# Redesigning a minibinder against an Acidovorax surface-adhesin protein E-like domain

The starting design was an 81-residue minibinder with three helices, set against a surface-adhesin protein E-like domain-containing protein from an unclassified Acidovorax. All structures and changes in binding described here were computed, not measured.

Target sequence: MITVAGLTLAAASSPVNAQSANDPDLWLTLHGDPNDPTTDLVEVRPEPTGLDQRVVLDLRVSRDRGRTSFRGQKYRSYYAKAVVNCSTRKAWYLWLSYFAEPSWSGQTVGREEYREGEAAVLFKDVPGQPYKRMISAACRVRG

Starting design: MSSAGLTMEEREDMFLLQYFLARLRYYKRRARESGGGRERRAYVRLYRRALRRFRRELARVSDNPAMVRRFQRLAARIVAA

Here is the predicted structure of the unmutated complex.
């Protein structure tokens, strides 16, 4: 269950939304193995309800061990919303919601909000620089 | 469909297809909710453009039939709705 404030997905329960007509749980894996919670996992999907002509993404990340956020929050996984700026080829967190458990399990333990330009999406210490693939994929939608 | 067995190129293609499906849903909803006239026509034009782009991108991944079938079904539900 995800208890993320301001997220339109807050009413969704469990990691499985099995609706065959609309599959909001279809996530693109940029790094890792969704079946192995002991490794880093980075997944993204396009924000489906956006009115914004910028490319806005849902992100979810599960870490191989406990980590510390930009502002000192201890966490093991997080769900986030980010925006991609294709002119600069950078991505910026808008907010993150942190979990003490892997795979977005349990109650959130913290939340951080940022303006575009403040907190870069880099997936620090995740091999292969998956943020580059994220930006490349996102910016293909612009043409 | 899980992306675990896909190449990185296929994963990017899947992301692009998902983006345009979301746009199809949104533009179709907005066209139905519009009171008519100029606003409705604008959303219908955007919907048609997104559908053409979706079909073009889907043709690019024709050598992955599981991905093609998955996205064809998802799009057909939106078109029929």
């Amino acid at each position: 269950m995800i208890t993320v404030a301001g997220l339109t997905l807050a009413a969704a329960s469990s990691p499985v939304n099995a609706q065959s007509a609309n599959d909001p749980d279809l996530w693109l894996t940029l790094h890792g193995d969704p079946n192995d919670p002991t490794t880093d996992l980075v997944e993204v999907r396009p924000e489906p309800t956006g009115l914004d002509q910028r490319v806005v993404l849902d992100l979810r990340v599960s870490r191989d061990r406990g980590r510390t956020s930009f502002r000192g929050q201890k966490y093991r996984s997080y769900y986030a919303k980010a925006v991609v700026n294709c002119s600069t080829r950078k991505a910026w967190y808008l907010w993150l919601s942190y979990f003490a458990e892997p795979s977005w399990s349990g109650q959130t333990v913290g939340r951080e909000e940022y303006r575009e330009g403040e907190a870069a999406v880099l997936f620090k210490d995740v091999p292969g620089q998956p943020y580059k693939r994220m930006i490349s994929a996102a910016c293909r939608v612009r043409g | 469909m899980s992306s675990a067995g896909l190449t990185m190129e296929e994963r990017e293609d899947m992301f692009l297809l998902q983006y345009f499906l979301a746009r199809l849903r949104y533009y179709k909803r907005r066209a139905r909710e519009s009171g008519g006239g100029r606003e409705r026509r604008a959303y219908v034009r955007l919907y048609r453009r997104a559908l053409r782009r979706f079909r073009r991108e889907l043709a690019r991944v024709s050598d992955n039939p599981a991905m093609v079938r998955r996205f064809q079904r998802l799009a057909a539900r939106i078109v029929a709705a």

The binder's first helix made most of the contacts, lying across target strands and a target helix. Its Phe15 sat among the target's Leu28, Val44, Pro46, Leu57, Ala137 and Ala138, while its Leu16, Tyr19 and Phe20 met target Val141. The binder's second helix reached target Arg140, and its third touched target Asp23 and Leu26.

## M14V and Q18A

Binder Met14 rested on target Leu28, while Gln18 lay against target Leu26 and Pro46 and hydrogen-bonded to the Leu26 backbone. Shortening both left predicted binding about level, so the start remained the best design so far. Val14 made no lasting contact and Ala18 only grazed Pro46, but the binder shifted, and new contacts from its third helix may have compensated.

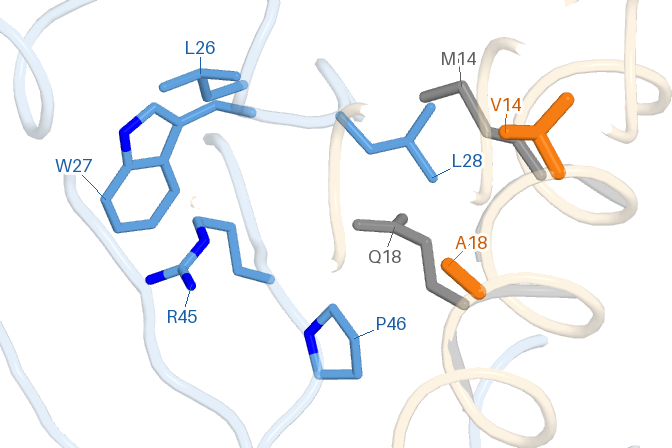
Q18A and M14V near target Leu26, Leu28 and Pro46, with old side chains gray, new ones orange and target residues blue. Dashes in these pictures mark polar contacts in a single prediction; the text follows the consensus of the predictions, so the two can differ.

## R11A and F20Q

Binder Arg11 lay on target Leu28 and hydrogen-bonded to the Thr29 backbone, and binder Phe20 touched target Val141. This candidate was no more or less likely to bind, by the model. In a shifted pose, Ala11 brushed target Leu28 and Arg133, and Gln20 lost contact. Neither long side chain seemed essential.

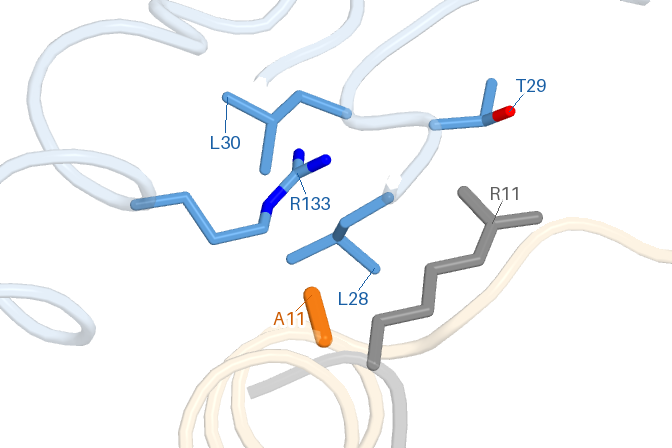
R11A beside target Leu28, Thr29 and Arg133.

## R53M

Binder Arg53, on the second helix, hydrogen-bonded to the backbone of target Arg140. Methionine made little difference to the prediction. It could not form that bond and met target Gly143 in a different pose, suggesting that the bond was dispensable.

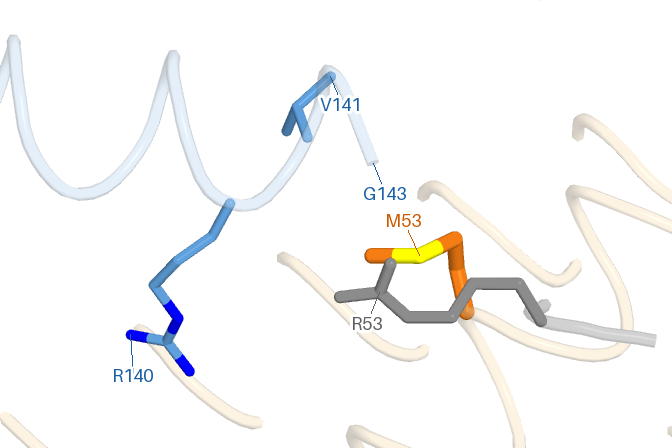
R53M near target Arg140, Val141 and Gly143.

## R60E

Binder Arg60 sat close to another positive charge, target Arg140. Reversing its charge left expected binding much the same. Glutamate might in principle attract Arg140, but the pose was too uncertain to show whether it did.

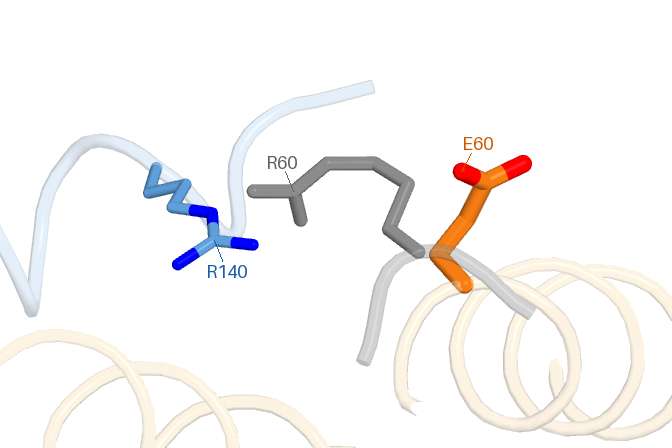
R60E with target Arg140.

## R77E

Binder Arg77, on the third helix, only skimmed target Ala21 and Asn22. The glutamate candidate came out roughly even in the prediction. The pose moved and Glu77 found no stable partner, as might be expected of a peripheral position.

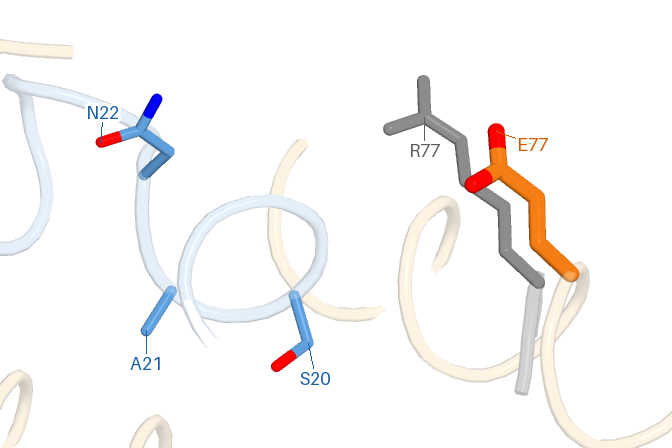
R77E near target Ser20, Ala21 and Asn22.

## R25S

Binder Arg25, on the first helix, had no consistent target contact. Serine brought no clear change in predicted binding. The binder shifted, but Ser25 also stayed clear of the target, so there was probably little to lose.

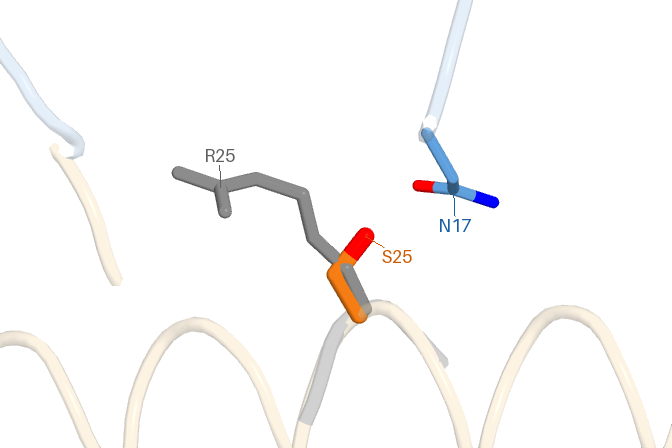
R25S near target Asn17, with the old binder laid onto the new pose.

## R77V

This substitution replaced binder Arg77, at the fringe of target Ala21 and Asn22, with a small hydrophobic residue. The prediction again hardly moved. Val77 made no regular contact, and binder Met14 left target Leu28 as the pose shifted. Charge at position 77 appeared to matter little.

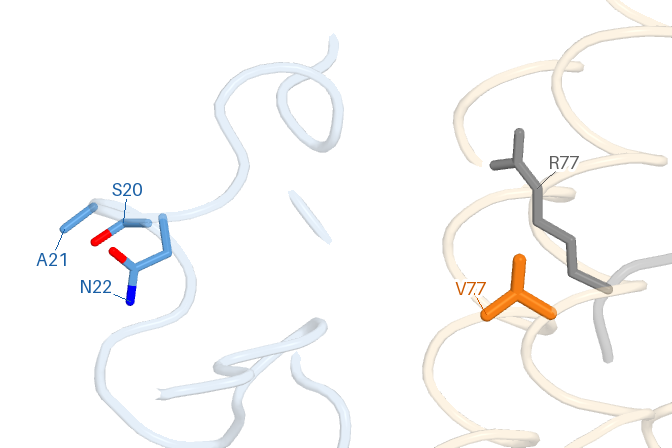
R77V near target Ser20, Ala21 and Asn22.

## E10Q, R11N and I78V

Of these binder residues, only Arg11 engaged the target, at Leu28 and the Thr29 backbone. The candidate came out ahead in the prediction and became the best design so far. Asn11 lightly touched target Leu28, Thr29 and Arg133, while Gln10 and Val78 stayed off the target. A shift brought binder Phe15 onto target Val141, which may have helped, though no single substitution could be credited.

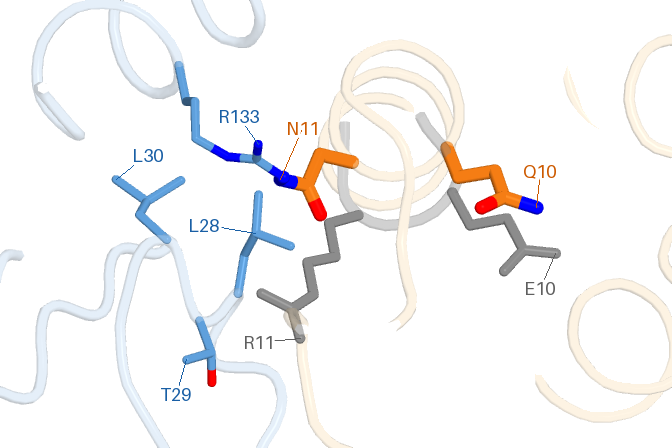
R11N and E10Q near target Leu28, Thr29 and Arg133.

## R25L and E57R

Binder Arg25 now grazed target Asp23 and Leu26, and binder Glu57 grazed target Arg140. The candidate was expected to be a weaker binder and was set aside. No reliable pose emerged. Arg57 may have been repelled by Arg140, but the faint earlier contacts explained little.

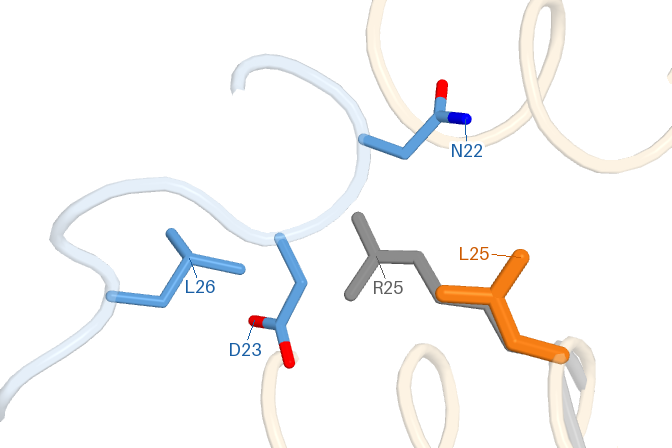
R25L near target Asn22, Asp23 and Leu26, with the variant laid onto the earlier pose.

## E12K, Y26D and R53F

Binder Glu12 lay against target Ser136, Ala137 and Arg140, hydrogen-bonding to the serine and forming a salt bridge with the arginine. Binder Tyr26 rested on target Thr49, and Arg53 bonded to the backbone of target Arg140 and Val141. This candidate was less likely to bind, by the model, and its placement was uncertain. Lysine near Arg140 was one plausible cause, and the lost tyrosine packing another.

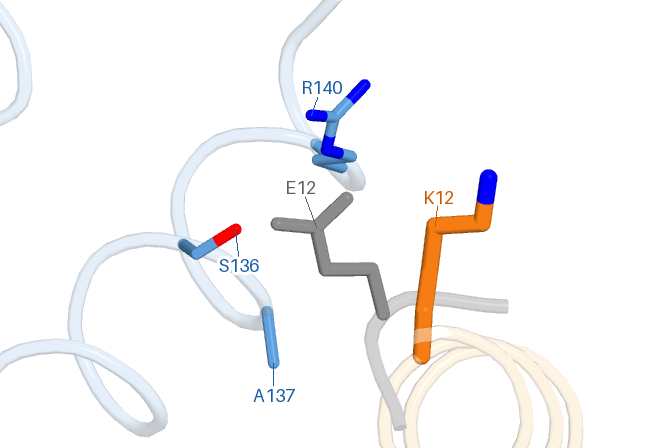
E12K beside target Ser136, Ala137 and Arg140.

## Y19N and R25M

Binder Tyr19 spanned target Pro46 and Val141, whereas Arg25 only brushed target Asp23 and Leu26. The pair came out behind in the prediction, without a dependable pose. Small, polar asparagine probably could not cover the hydrophobic surface as the ring had, though Met25 may have contributed.

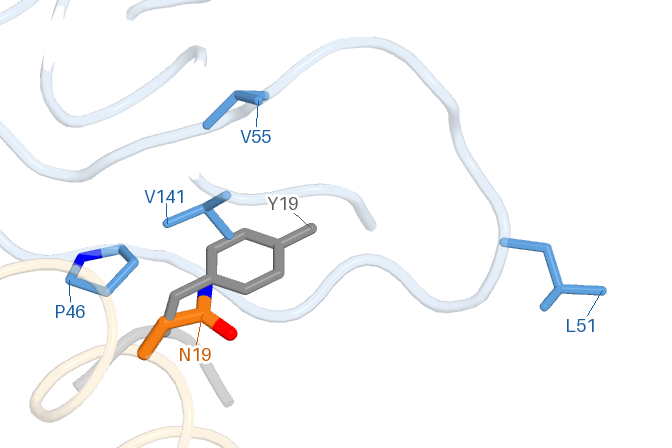
Y19N among target Pro46, Leu51, Val55 and Val141.

## E12D and F15I

Binder Glu12 engaged target Ser136, Ala137 and Arg140, and Phe15 filled the hydrophobic patch between target Leu28, Pro46, Ala138 and their neighbours. The candidate was expected to be a far weaker binder, and no trustworthy pose was found. Shorter, branched isoleucine probably filled the patch poorly. Aspartate also has less reach than glutamate and favors helices less, so the two effects could not be separated.

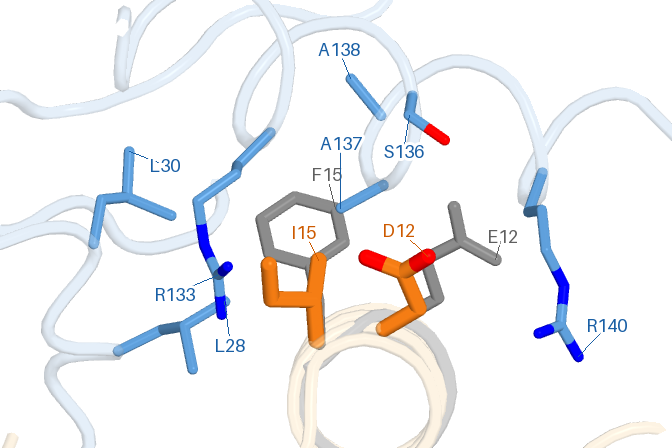
F15I and E12D near target Leu28, Ala137, Ala138 and Arg140, with the variant laid onto the earlier pose.

## A22L

Binder Ala22 had no persistent target contact in the best design so far. Leucine left the predicted binding about where it was, and alanine was retained. Leu22 reached target Arg45 and Pro46 as the pose shifted, and binder Asn11 settled against target Arg133. Extra contact alone evidently did not ensure a gain.

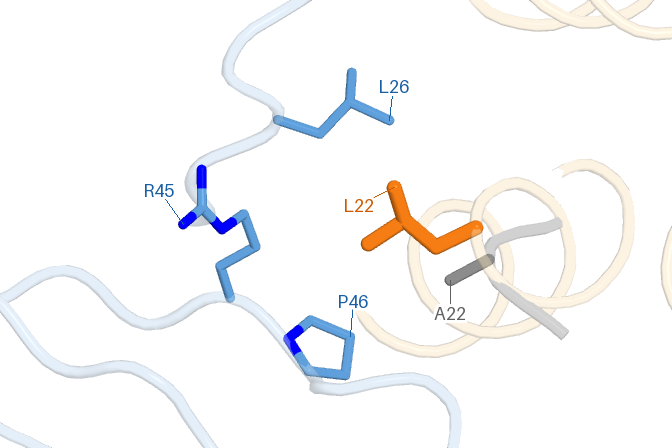
A22L beside target Leu26, Arg45 and Pro46.

## S3N and Q18I

Binder Ser3, in the N-terminal loop, hydrogen-bonded to the backbone of target Thr29. Binder Gln18 lay on target Leu26 and Pro46 and bonded to the Leu26 backbone. The candidate came out far ahead in the prediction and became the best design so far.

Asn3 kept the backbone bond and also nestled against Thr29. Ile18 gave up its bond but touched Leu26, Leu28 and Pro46, a nonpolar surface that probably suited it better than glutamine. Binder Asn11 also gained a bond to the target Arg133 backbone, and binder Ala22 met target Pro48. Neither substitution was tested alone.

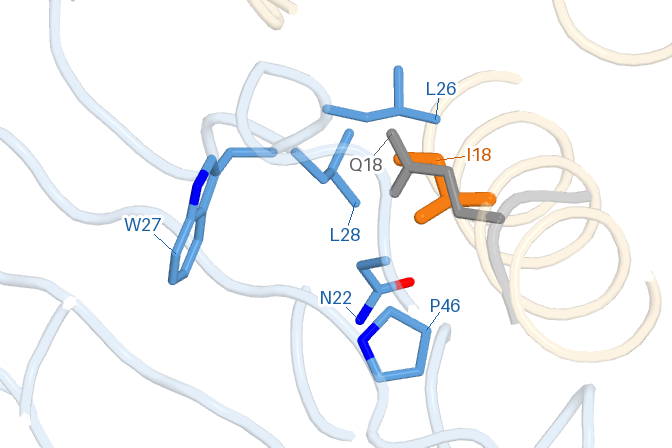
Q18I against target Leu26, Leu28 and Pro46.

## N3G, A22P and F71L

Binder Asn3 held target Thr29, Ala22 touched target Pro48, and Phe71 rested on target Leu26. The candidate was less likely to bind, by the model, and was dropped. In the shifted pose, Gly3 barely reached the target and Leu71 lost contact. Pro22 touched target Leu26 and Pro48, but proline lacks the backbone NH that a helix needs. Any of these could have cost predicted affinity.

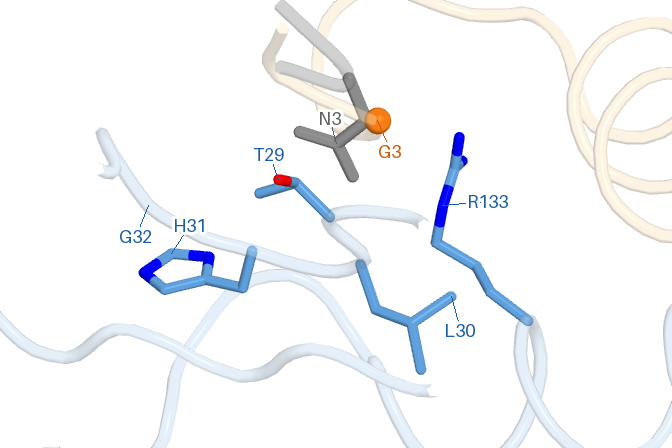
N3G near target Thr29, Leu30 and Arg133.

## E12A

Binder Glu12 lay against target Ser136 and Arg140, with a hydrogen bond to the first and a salt bridge to the second. The alanine candidate was expected to be a stronger binder and became the best design so far.

Ala12 sat against target Ala137 and Arg140. Binder Met8 gained target Lys132, and binder Arg53 bonded to the backbone of target Arg140 and Val141, although binder Phe15 left Val141. A small, helix-favoring residue may have fitted more snugly and avoided the cost of stripping water from a charge. That reading also fitted the earlier lysine and aspartate candidates.

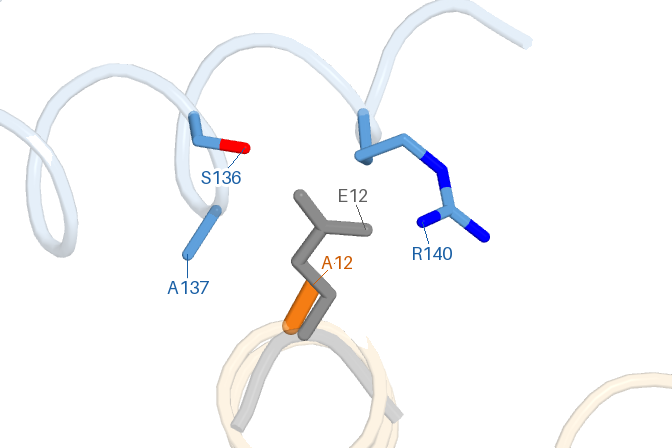
E12A beside target Ser136, Ala137 and Arg140.

## I18L, R25Q and R53Q

Binder Ile18 touched target Leu26, Leu28 and Pro46, Arg25 formed a salt bridge with target Asp23, and Arg53 bonded to the backbone of target Arg140 and Val141. The candidate finished about even in the prediction and was not carried forward. Leu18 kept the same partners, while both glutamines lost contact and binder Phe15 and Tyr19 gained packing. The hydrophobic contact at position 18 seemed to matter more than either arginine.

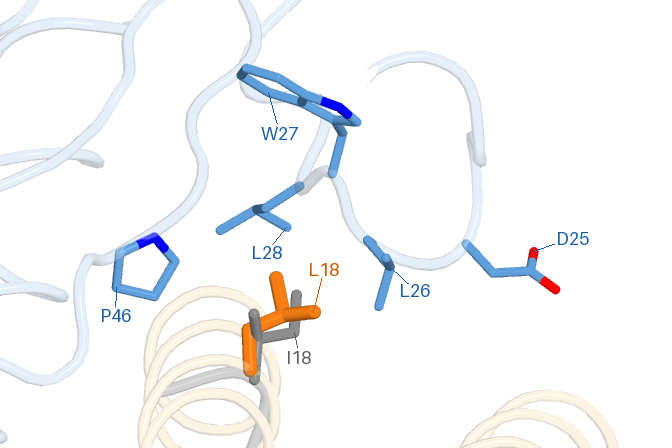
I18L against target Leu26, Leu28 and Pro46.

## What this target wants from a binder

The best design overall carried S3N, E10Q, R11N, E12A, Q18I and I78V. It came out far ahead of the start in the prediction, with a confidently modelled interface.

Final design: MSNAGLTMEQNADMFLLIYFLARLRYYKRRARESGGGRERRAYVRLYRRALRRFRRELARVSDNPAMVRRFQRLAARVVAA

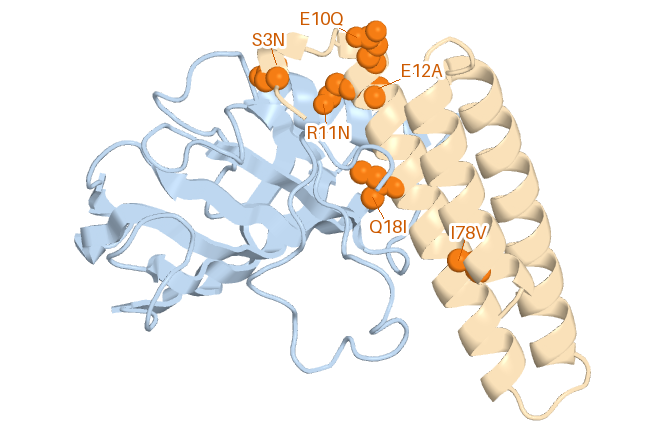
The final complex, with the target pale blue, the binder pale orange and side chains that differ from the start as orange spheres.

The predictions favored a hydrophobic face on the binder's first helix: Phe15 in the central patch, isoleucine or leucine at 18 against target Leu26, Leu28 and Pro46, and Tyr19 across target Pro46 and Val141. Alanine at binder position 12, facing target Ala137 and Arg140, was the only gain traced to a single substitution. Asparagines at binder positions 3 and 11 accompanied gains and ended up bonding to the backbone of target Leu30 and Arg133, respectively.

Binder positions 25, 53, 60 and 77 each accepted a substitution with little predicted effect. The predictions argued against shrinking the rings at 15 and 19, placing lysine or aspartate at 12, arginine at 57 or proline at 22, although each of those warnings came from a candidate with several substitutions.